# Replacing Side Chains in a Minibinder Against a GGDEF Domain-Containing Protein

The target was a bacterial GGDEF domain-containing protein.

Target sequence: MDAETGLGNYRQLNEILRREIARSLRYGNGNALAVFDVRVAGFRPTGERPDPPSPAQFVADVLLREAREADVVCRLDLTHFVVLLLEAGLDGSEQFIHRVRTAISHAPYSRNTNGSGIYARTWAGCVGWRPGLATPAVYLDAAMEALERTRAGYFTRESLFEEPVPSPNA

Starting minibinder sequence: MEITDDMIRIAIDMLRDKVPRAKVKVDDGTIYYVKIKDGIIRFYSDKEMKNFVSQIKKSNIYFIND

Predicted complex (target, then binder):
Amino acid sequence: MDAETGLGNYRQLNEILRREIARSLRYGNGNALAVFDVRVAGFRPTGERPDPPSPAQFVADVLLREAREADVVCRLDLTHFVVLLLEAGLDGSEQFIHRVRTAISHAPYSRNTNGSGIYARTWAGCVGWRPGLATPAVYLDAAMEALERTRAGYFTRESLFEEPVPSPNA
Amino acid sequence: MEITDDMIRIAIDMLRDKVPRAKVKVDDGTIYYVKIKDGIIRFYSDKEMKNFVSQIKKSNIYFIND
């Protein structure tokens, strides 16, 4: 267990993934693995050295609220959270990710003494299980690779002679 | 000139992702056209960037490497 959040740790995730991969190979049941990268940022008009509180419990509370009872929520390290979405199709997984990212990004999790917000900024990646993802390590690596590809947050990047890029998972 | 939570969030995201220009729609439907130049993030209400709204200095944004 992760001491700060009470979420499952990496060892517990591996044990669960091993069982779920074996079950998927035998029965063909669907599942998906979502990974979230969470970082802290804020505003300091006075030049004070920032010492913001950890976002980890805020993020854990959002994940536990949005996940179903059967889903598995873990924290891997200081910045990464993982959710195993059981019996989830592609559409359900995308809707889950959208709800989580919206909830984390929409409001500050804390405020500085001057009243300005302190934010948990998150990116997410998700991969649906397939037979080639035969071990916990390979499955998690695939989800981490998906995370590396996602940069389309809530804003549209403008470039010369291009139309705005649509918001992800609207 | 007011610096809102929305502007702070936009500045954080643009700096983190190294995005020099952006069009961002916030929750109340307001659209900001945002440009970063010479360490300043400037917010405009129009695509041609003629109607200035506010600005944030890059030096006022912090990131924590957890």

Every binding outcome below was computed from predicted structures, and neither the structures nor the outcomes were measured.

## Variant 1: V19I

Val19, in a binder loop, rested against the target's Phe155. With V19I, engagement with the target was predicted to be preserved. The binder shifted, and the longer side chain met the target's Leu160 and Phe161. One hydrophobic contact had apparently been traded for another, and the starting design remained the incumbent, the best design so far.

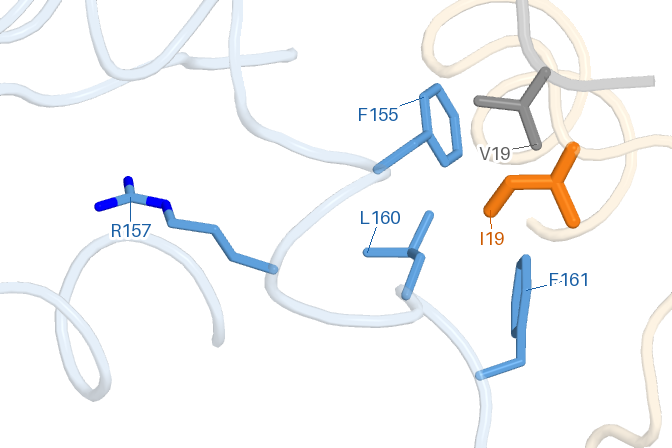
V19I, with the old side chain in gray, the new one in orange, and target residues Phe155, Arg157, Leu160 and Phe161 in blue. These views use one predicted model apiece and draw its polar contacts as dashes; the description keeps to bonds found in a majority of the models.

## Variant 2: D5A and D13M

Asp5 and Asp13, in the binder's first helix, formed salt bridges with the target's Arg111 and Arg121, respectively. Modelling D5A with D13M indicated impaired binding, and the pair was discarded. The variant could not be placed reliably on the target. Removing acidic partners for the arginines was a plausible cause, although this variant could not separate the two replacements.

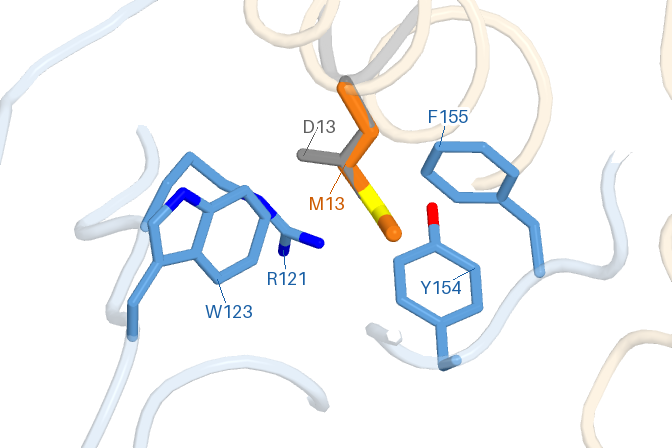
D13M, with the variant laid onto the earlier design's pose, beside target residues Arg121, Trp123, Tyr154 and Phe155.

## Variant 3: D13K and N60E

Binder Asp13 paired with target Arg121, while the binder's loop residue Asn60 touched target Phe43 and hydrogen-bonded to the backbone of target Arg44. Under D13K and N60E, the predicted interface became neither stronger nor weaker, so the incumbent stayed.

In a shifted pose, Lys13 lay near the like charge of Arg121. Glu60 kept the Phe43 contact and the backbone-to-backbone bond with Arg44, and also reached target Pro45. Either the salt bridge mattered little or the replacements offset each other.

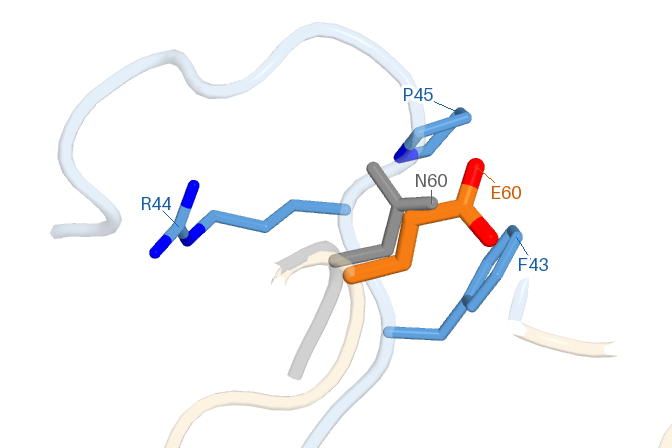
N60E beside target residues Phe43, Arg44 and Pro45.

## Variant 4: D13Q

This replacement put a neutral amide in place of binder Asp13, the partner of target Arg121. In the computational screen, D13Q was predicted to leave binding essentially unchanged, and it was not kept. Gln13 lost the salt bridge and lay against target Leu160, suggesting that the charge at this position was dispensable.

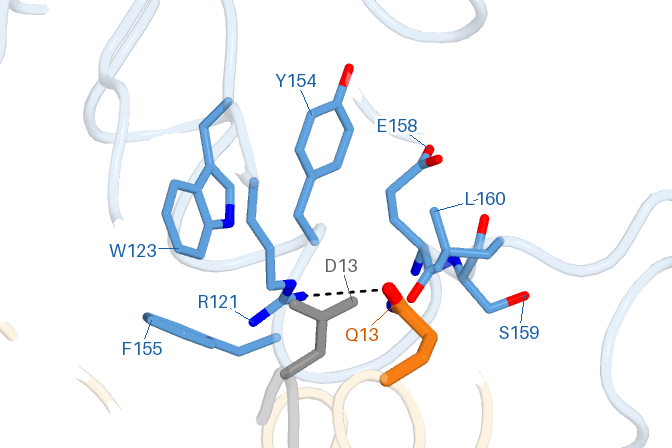
D13Q among target residues including Arg121, Trp123, Tyr154 and Leu160.

## Variant 5: V24F

Val24, in the binder's first strand, had no consistent contact with the target. When introduced, V24F had no appreciable effect on predicted binding and was set aside. The larger ring found no lasting partner either, which probably explained the result.

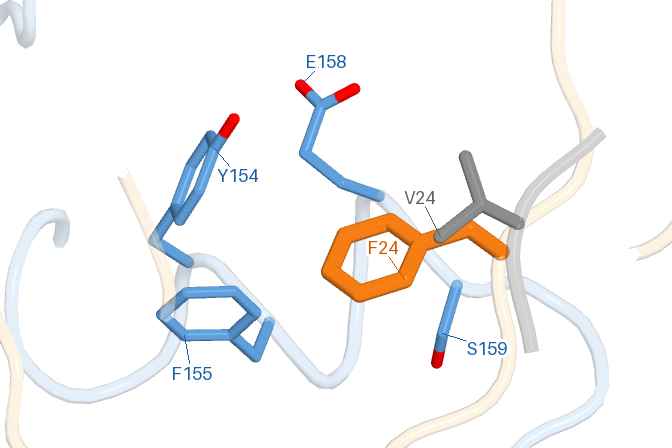
V24F with target residues Tyr154, Phe155, Glu158 and Ser159.

## Variant 6: I64F

Ile64, in the binder's C-terminal loop, made a backbone hydrogen bond with target Val40 and nestled against Val40, Pro50 and Pro52 of the target. With I64F, engagement was expected to be impaired, and the incumbent was retained. No dependable bound arrangement emerged. A rigid aromatic ring may have fitted poorly where a branched aliphatic chain had sat.

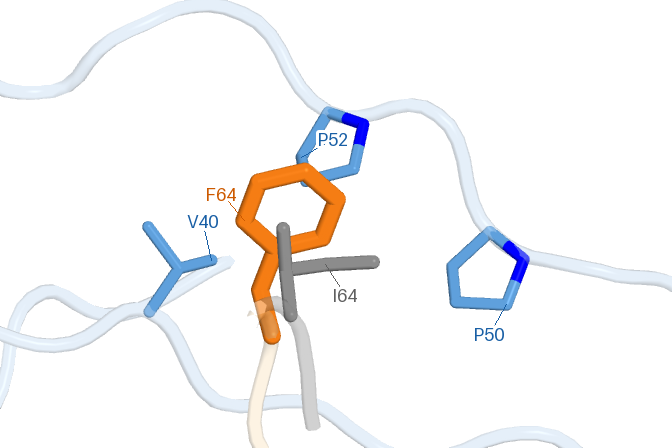
I64F beside target residues Val40, Pro50 and Pro52.

## Variant 7: R9F and D17V

In the binder's first helix, Arg9 lay against target Tyr119, and Asp17 formed a salt bridge with target Arg157. The prediction for R9F with D17V was severely impaired binding, and both were dropped. The binder's position became too uncertain to assign contacts. Two charged residues had become hydrophobic at once, perhaps disturbing how the helix met the target, but neither could be blamed individually.

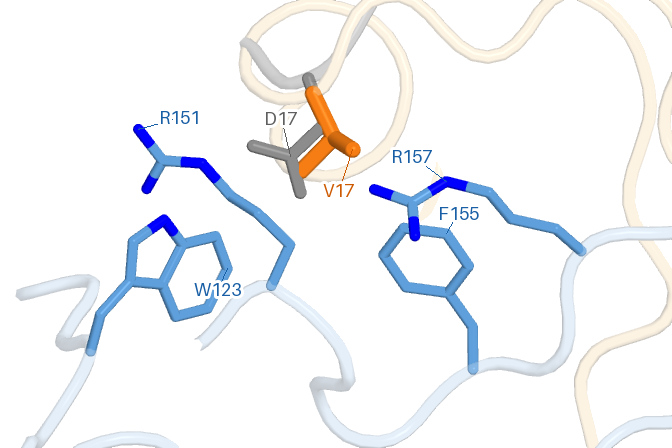
D17V, with the variant laid onto the earlier design's pose, beside target residues Trp123, Arg151, Phe155 and Arg157.

## Variant 8: A22S

Ala22, in the binder's first strand, only grazed target Arg157. Under A22S, the modelled interface was about as strong as before, and the incumbent stood. The pose shifted and brought binder Arg9 against target His106, but the new hydroxyl found no regular partner and seemed to add nothing.

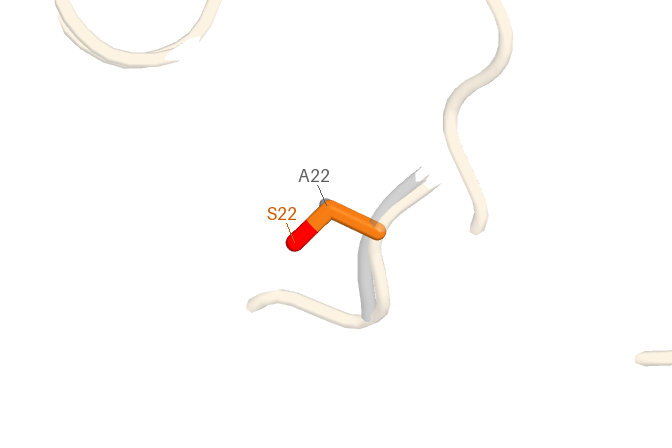
A22S, with the old binder laid onto the new pose and no target residue close enough to be drawn.

## Variant 9: A22K

The same binder alanine, at the fringe of target Arg157, was next replaced by a long, positively charged residue. A22K was predicted to leave binding much as it was and was not adopted. The binder moved, but Lys22 formed no persistent contact. Together with the serine result, this suggested that position 22 contributed little in this design.

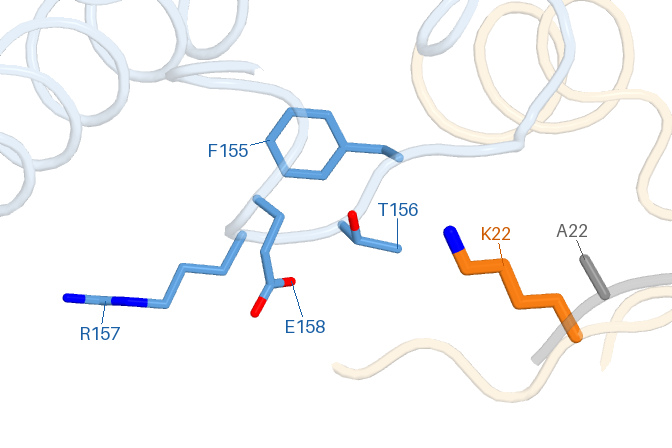
A22K with target residues Phe155, Thr156, Arg157 and Glu158.

## Variant 10: D27T

Asp27, in a binder loop, hydrogen-bonded to target His106. Introducing D27T made no real difference to computed binding, so the starting design was still the incumbent. The pose changed and Thr27 had no stable hold on the target, implying that the original hydrogen bond was expendable.

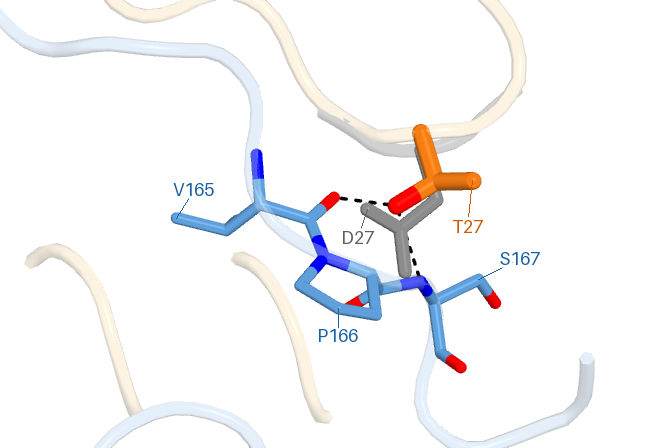
D27T, with the old binder laid onto the new pose, near target residues Val165, Pro166 and Ser167.

## Variant 11: D17G and D66L

Binder Asp17 paired with target Arg157, whereas Asp66, the binder's last residue, had no settled contact. When the binder took on D17G and D66L, its predicted engagement was enhanced, and this variant became the incumbent.

Leu66 packed against the target's Pro55 and Leu78, while Gly17 only brushed target Tyr154. In the shifted pose, binder Asp5 and Arg16 gained hydrogen bonds to the target backbone at Gly117 and Thr122, respectively, and binder Asn60 gained one to target Thr46. Binder Ile12 lost contact with target Gly42 and Arg121. A new hydrophobic anchor at the terminus was an attractive explanation, but the glycine might also have helped the helix resettle, and neither replacement was tested alone.

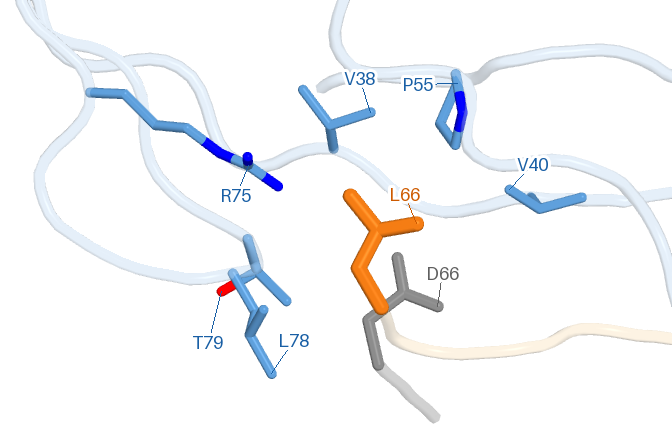
D66L among target residues Val38, Val40, Pro55, Arg75, Leu78 and Thr79.

## Variant 12: D5Q

In the new incumbent, binder Asp5 formed a salt bridge with target Arg111 and a hydrogen bond to the backbone of target Gly117. Modelling D5Q indicated greatly impaired binding, and it was rejected. No trustworthy pose was found. Glutamine is longer and uncharged, so the site probably favored a short carboxylate, a reading consistent with the earlier loss when D5A accompanied D13M.

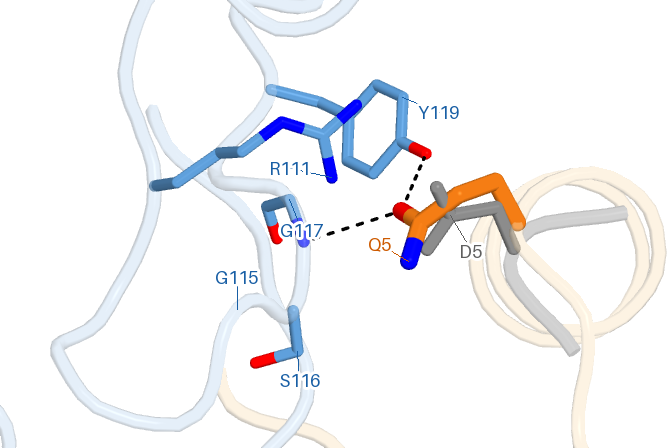
D5Q beside target residues Arg111, Gly115, Ser116, Gly117 and Tyr119.

## Variant 13: I64L

Binder Ile64 still bonded to the backbone of target Val40 and touched target Pro50 and Pro52. Under I64L, the computed interface neither gained nor lost appreciable strength, and isoleucine was kept. Leu64 preserved those contacts despite a shift in pose. Set against I64F, this suggested that the site tolerated different aliphatic branching more readily than aromatic bulk.

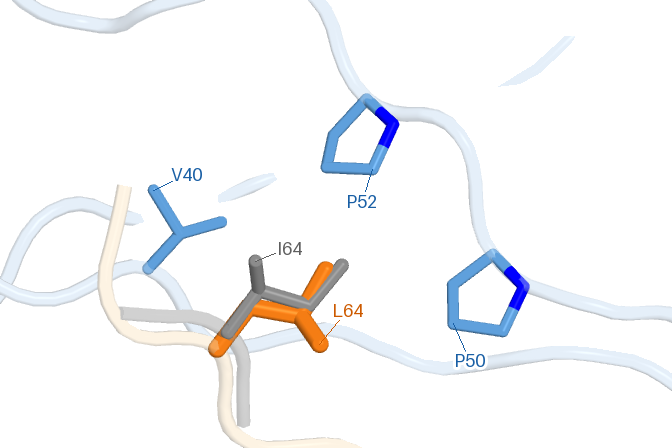
I64L beside target residues Val40, Pro50 and Pro52.

## Variant 14: I8M

Ile8, in the binder's first helix, sat against target Phe43. In the screen, I8M was predicted to weaken binding sharply, and the incumbent stayed. The variant had no well-defined placement on the target. Because methionine is also hydrophobic, the loss probably reflected shape, with a flexible, unbranched chain failing to reproduce the compact packing of isoleucine.

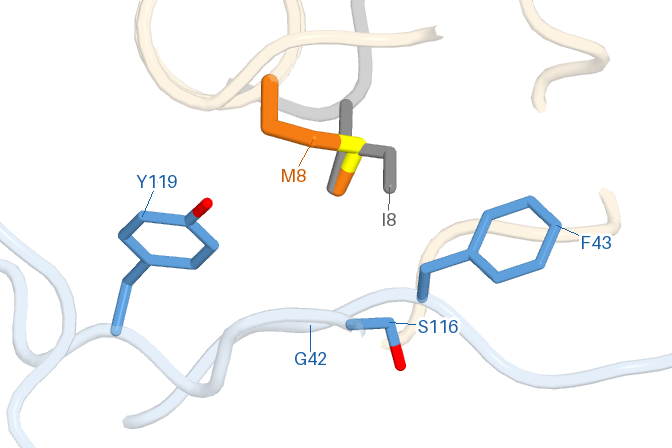
I8M beside target residues Gly42, Phe43, Ser116 and Tyr119.

## Variant 15: D13Y

Binder Asp13 had kept its salt bridge with target Arg121. When introduced into the incumbent, D13Y greatly impaired predicted binding and was discarded. Tyr13 made only glancing contact with the target's Tyr154 and Glu158, although binder Ile12 regained its contact with Arg121.

Loss of charge alone was an unconvincing explanation, since glutamine had been tolerated here, as had lysine alongside N60E. The bulky ring may have been hard to accommodate, or the salt bridge may have mattered more in this incumbent than in the starting design.

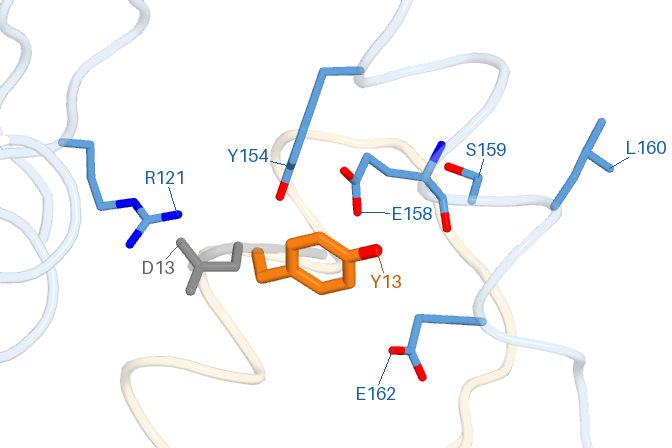
D13Y among target residues including Arg121, Tyr154 and Glu158.

## Variant 16: N60D

Binder Asn60 touched target Phe43 and hydrogen-bonded to the target's Thr46 and Arg44 backbone. With N60D, engagement was predicted to be enhanced, and the replacement joined D17G and D66L in the incumbent.

Asp60 kept the Phe43 contact and the backbone-to-backbone bond with Arg44 but lost the other hydrogen bonds. As the pose shifted, binder Asp5 exchanged its bond to target Gly117 for packing and a hydrogen bond with target Tyr119, and binder Arg9 bonded to the backbone of target His106. The local contacts did not explain the gain. A negative charge near Arg44 may have helped, although the longer glutamate had brought no net benefit when paired with D13K.

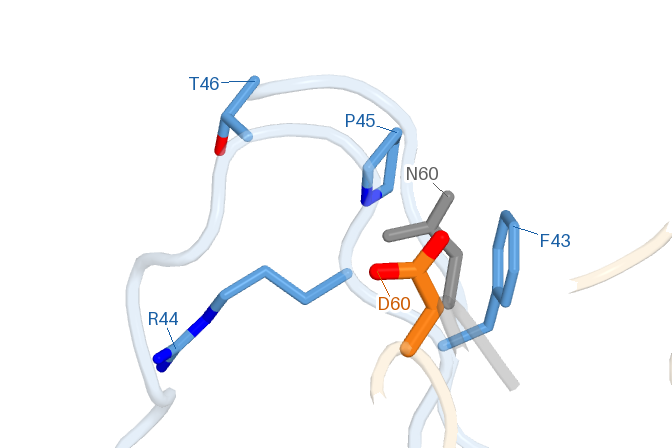
N60D beside target residues Phe43, Arg44, Pro45 and Thr46.

## Variant 17: K23R

Lys23, in the binder's first strand, lay against target Ser159 and shared a backbone hydrogen bond with it. Modelling K23R indicated essentially unaltered binding, so lysine was retained. Arg23 made the same kinds of contact with neighboring target Glu158. The exchange was probably neutral because it conserved the charge and the hydrogen bond required only main-chain atoms.

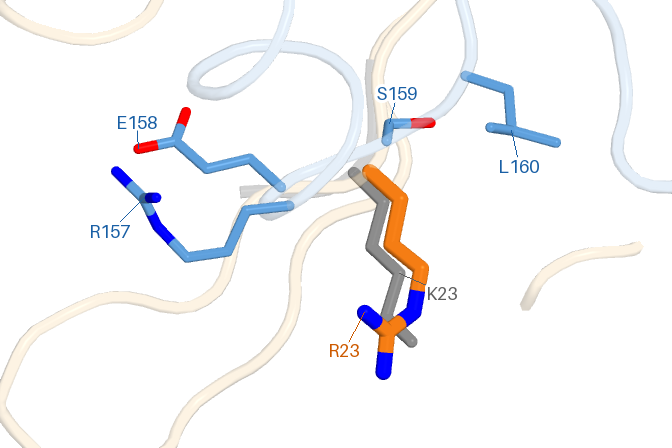
K23R beside target residues Arg157, Glu158, Ser159 and Leu160.

## Variant 18: R16Y

Arg16, in the binder's first helix, packed against the target's Arg39, Arg121, Thr122 and Trp123. It bonded to the Thr122 backbone but held its positive charge close to that of Arg121. Under R16Y, the predicted interface became stronger, and the variant became the incumbent.

Tyr16 hydrogen-bonded to target Asp37 and packed against it, Arg39 and Trp123. Binder Asp13 gained a salt bridge with target Arg39 and contact with Trp123, while binder Val24 reached target Tyr154. Binder Arg9 and Ile12 lost their respective contacts with target Tyr119 and Arg121. Tyrosine probably relieved charge repulsion while still supplying a broad packing surface and a polar tip.

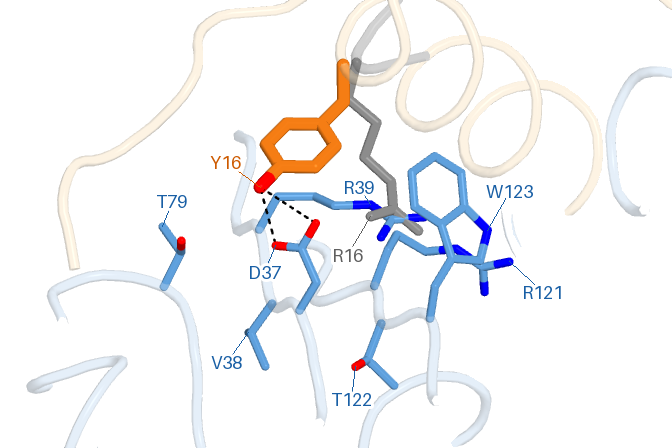
R16Y among target residues including Asp37, Arg39, Arg121, Thr122 and Trp123.

## The final design

The best design overall carried R16Y, D17G, N60D and D66L. Its predicted binding was far better than that of the starting design, and its interface was modelled with confidence.

Final sequence: MEITDDMIRIAIDMLYGKVPRAKVKVDDGTIYYVKIKDGIIRFYSDKEMKNFVSQIKKSDIYFINL

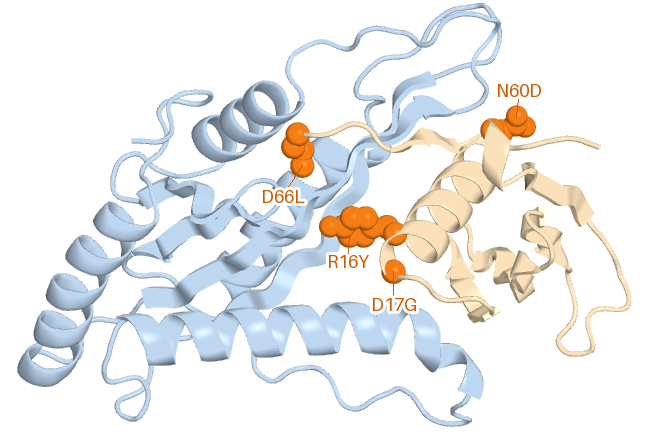
The whole final complex, with the target in pale blue, the binder in pale orange, and side chains that differ from the start as orange spheres.

## What the target wanted from a binder

The predictions favored an interface carried by the binder's first helix and C-terminal segment. In the helix, they favored a short acid at position 5, which ended up bonded to target Tyr119, and isoleucine at position 8, against target Phe43 and Tyr119. At position 16, tyrosine was preferred to arginine beside the target's Asp37, Arg39 and Trp123. Binder Ile12 added packing but was never varied, and binder Asp13, replaceable early on, finally bridged target Arg39 and Arg121.

In the C-terminal segment, binder Asp60, Tyr62 and Ile64 made backbone hydrogen bonds with target Arg44, Gly42 and Val40, respectively. The predictions favored aspartate at position 60, which formed a salt bridge with Arg44 in the final model, and isoleucine or leucine at position 64. Leucine at position 66, finally resting on target Val38 and Pro55, was favored in combination with glycine at position 17.

The predictions argued against aromatic bulk at binder positions 13 and 64, methionine at position 8, removal of the acid at position 5, and the pairing of R9F with D17V. The replacements tried at positions 19, 22, 23, 24 and 27 made little predicted difference.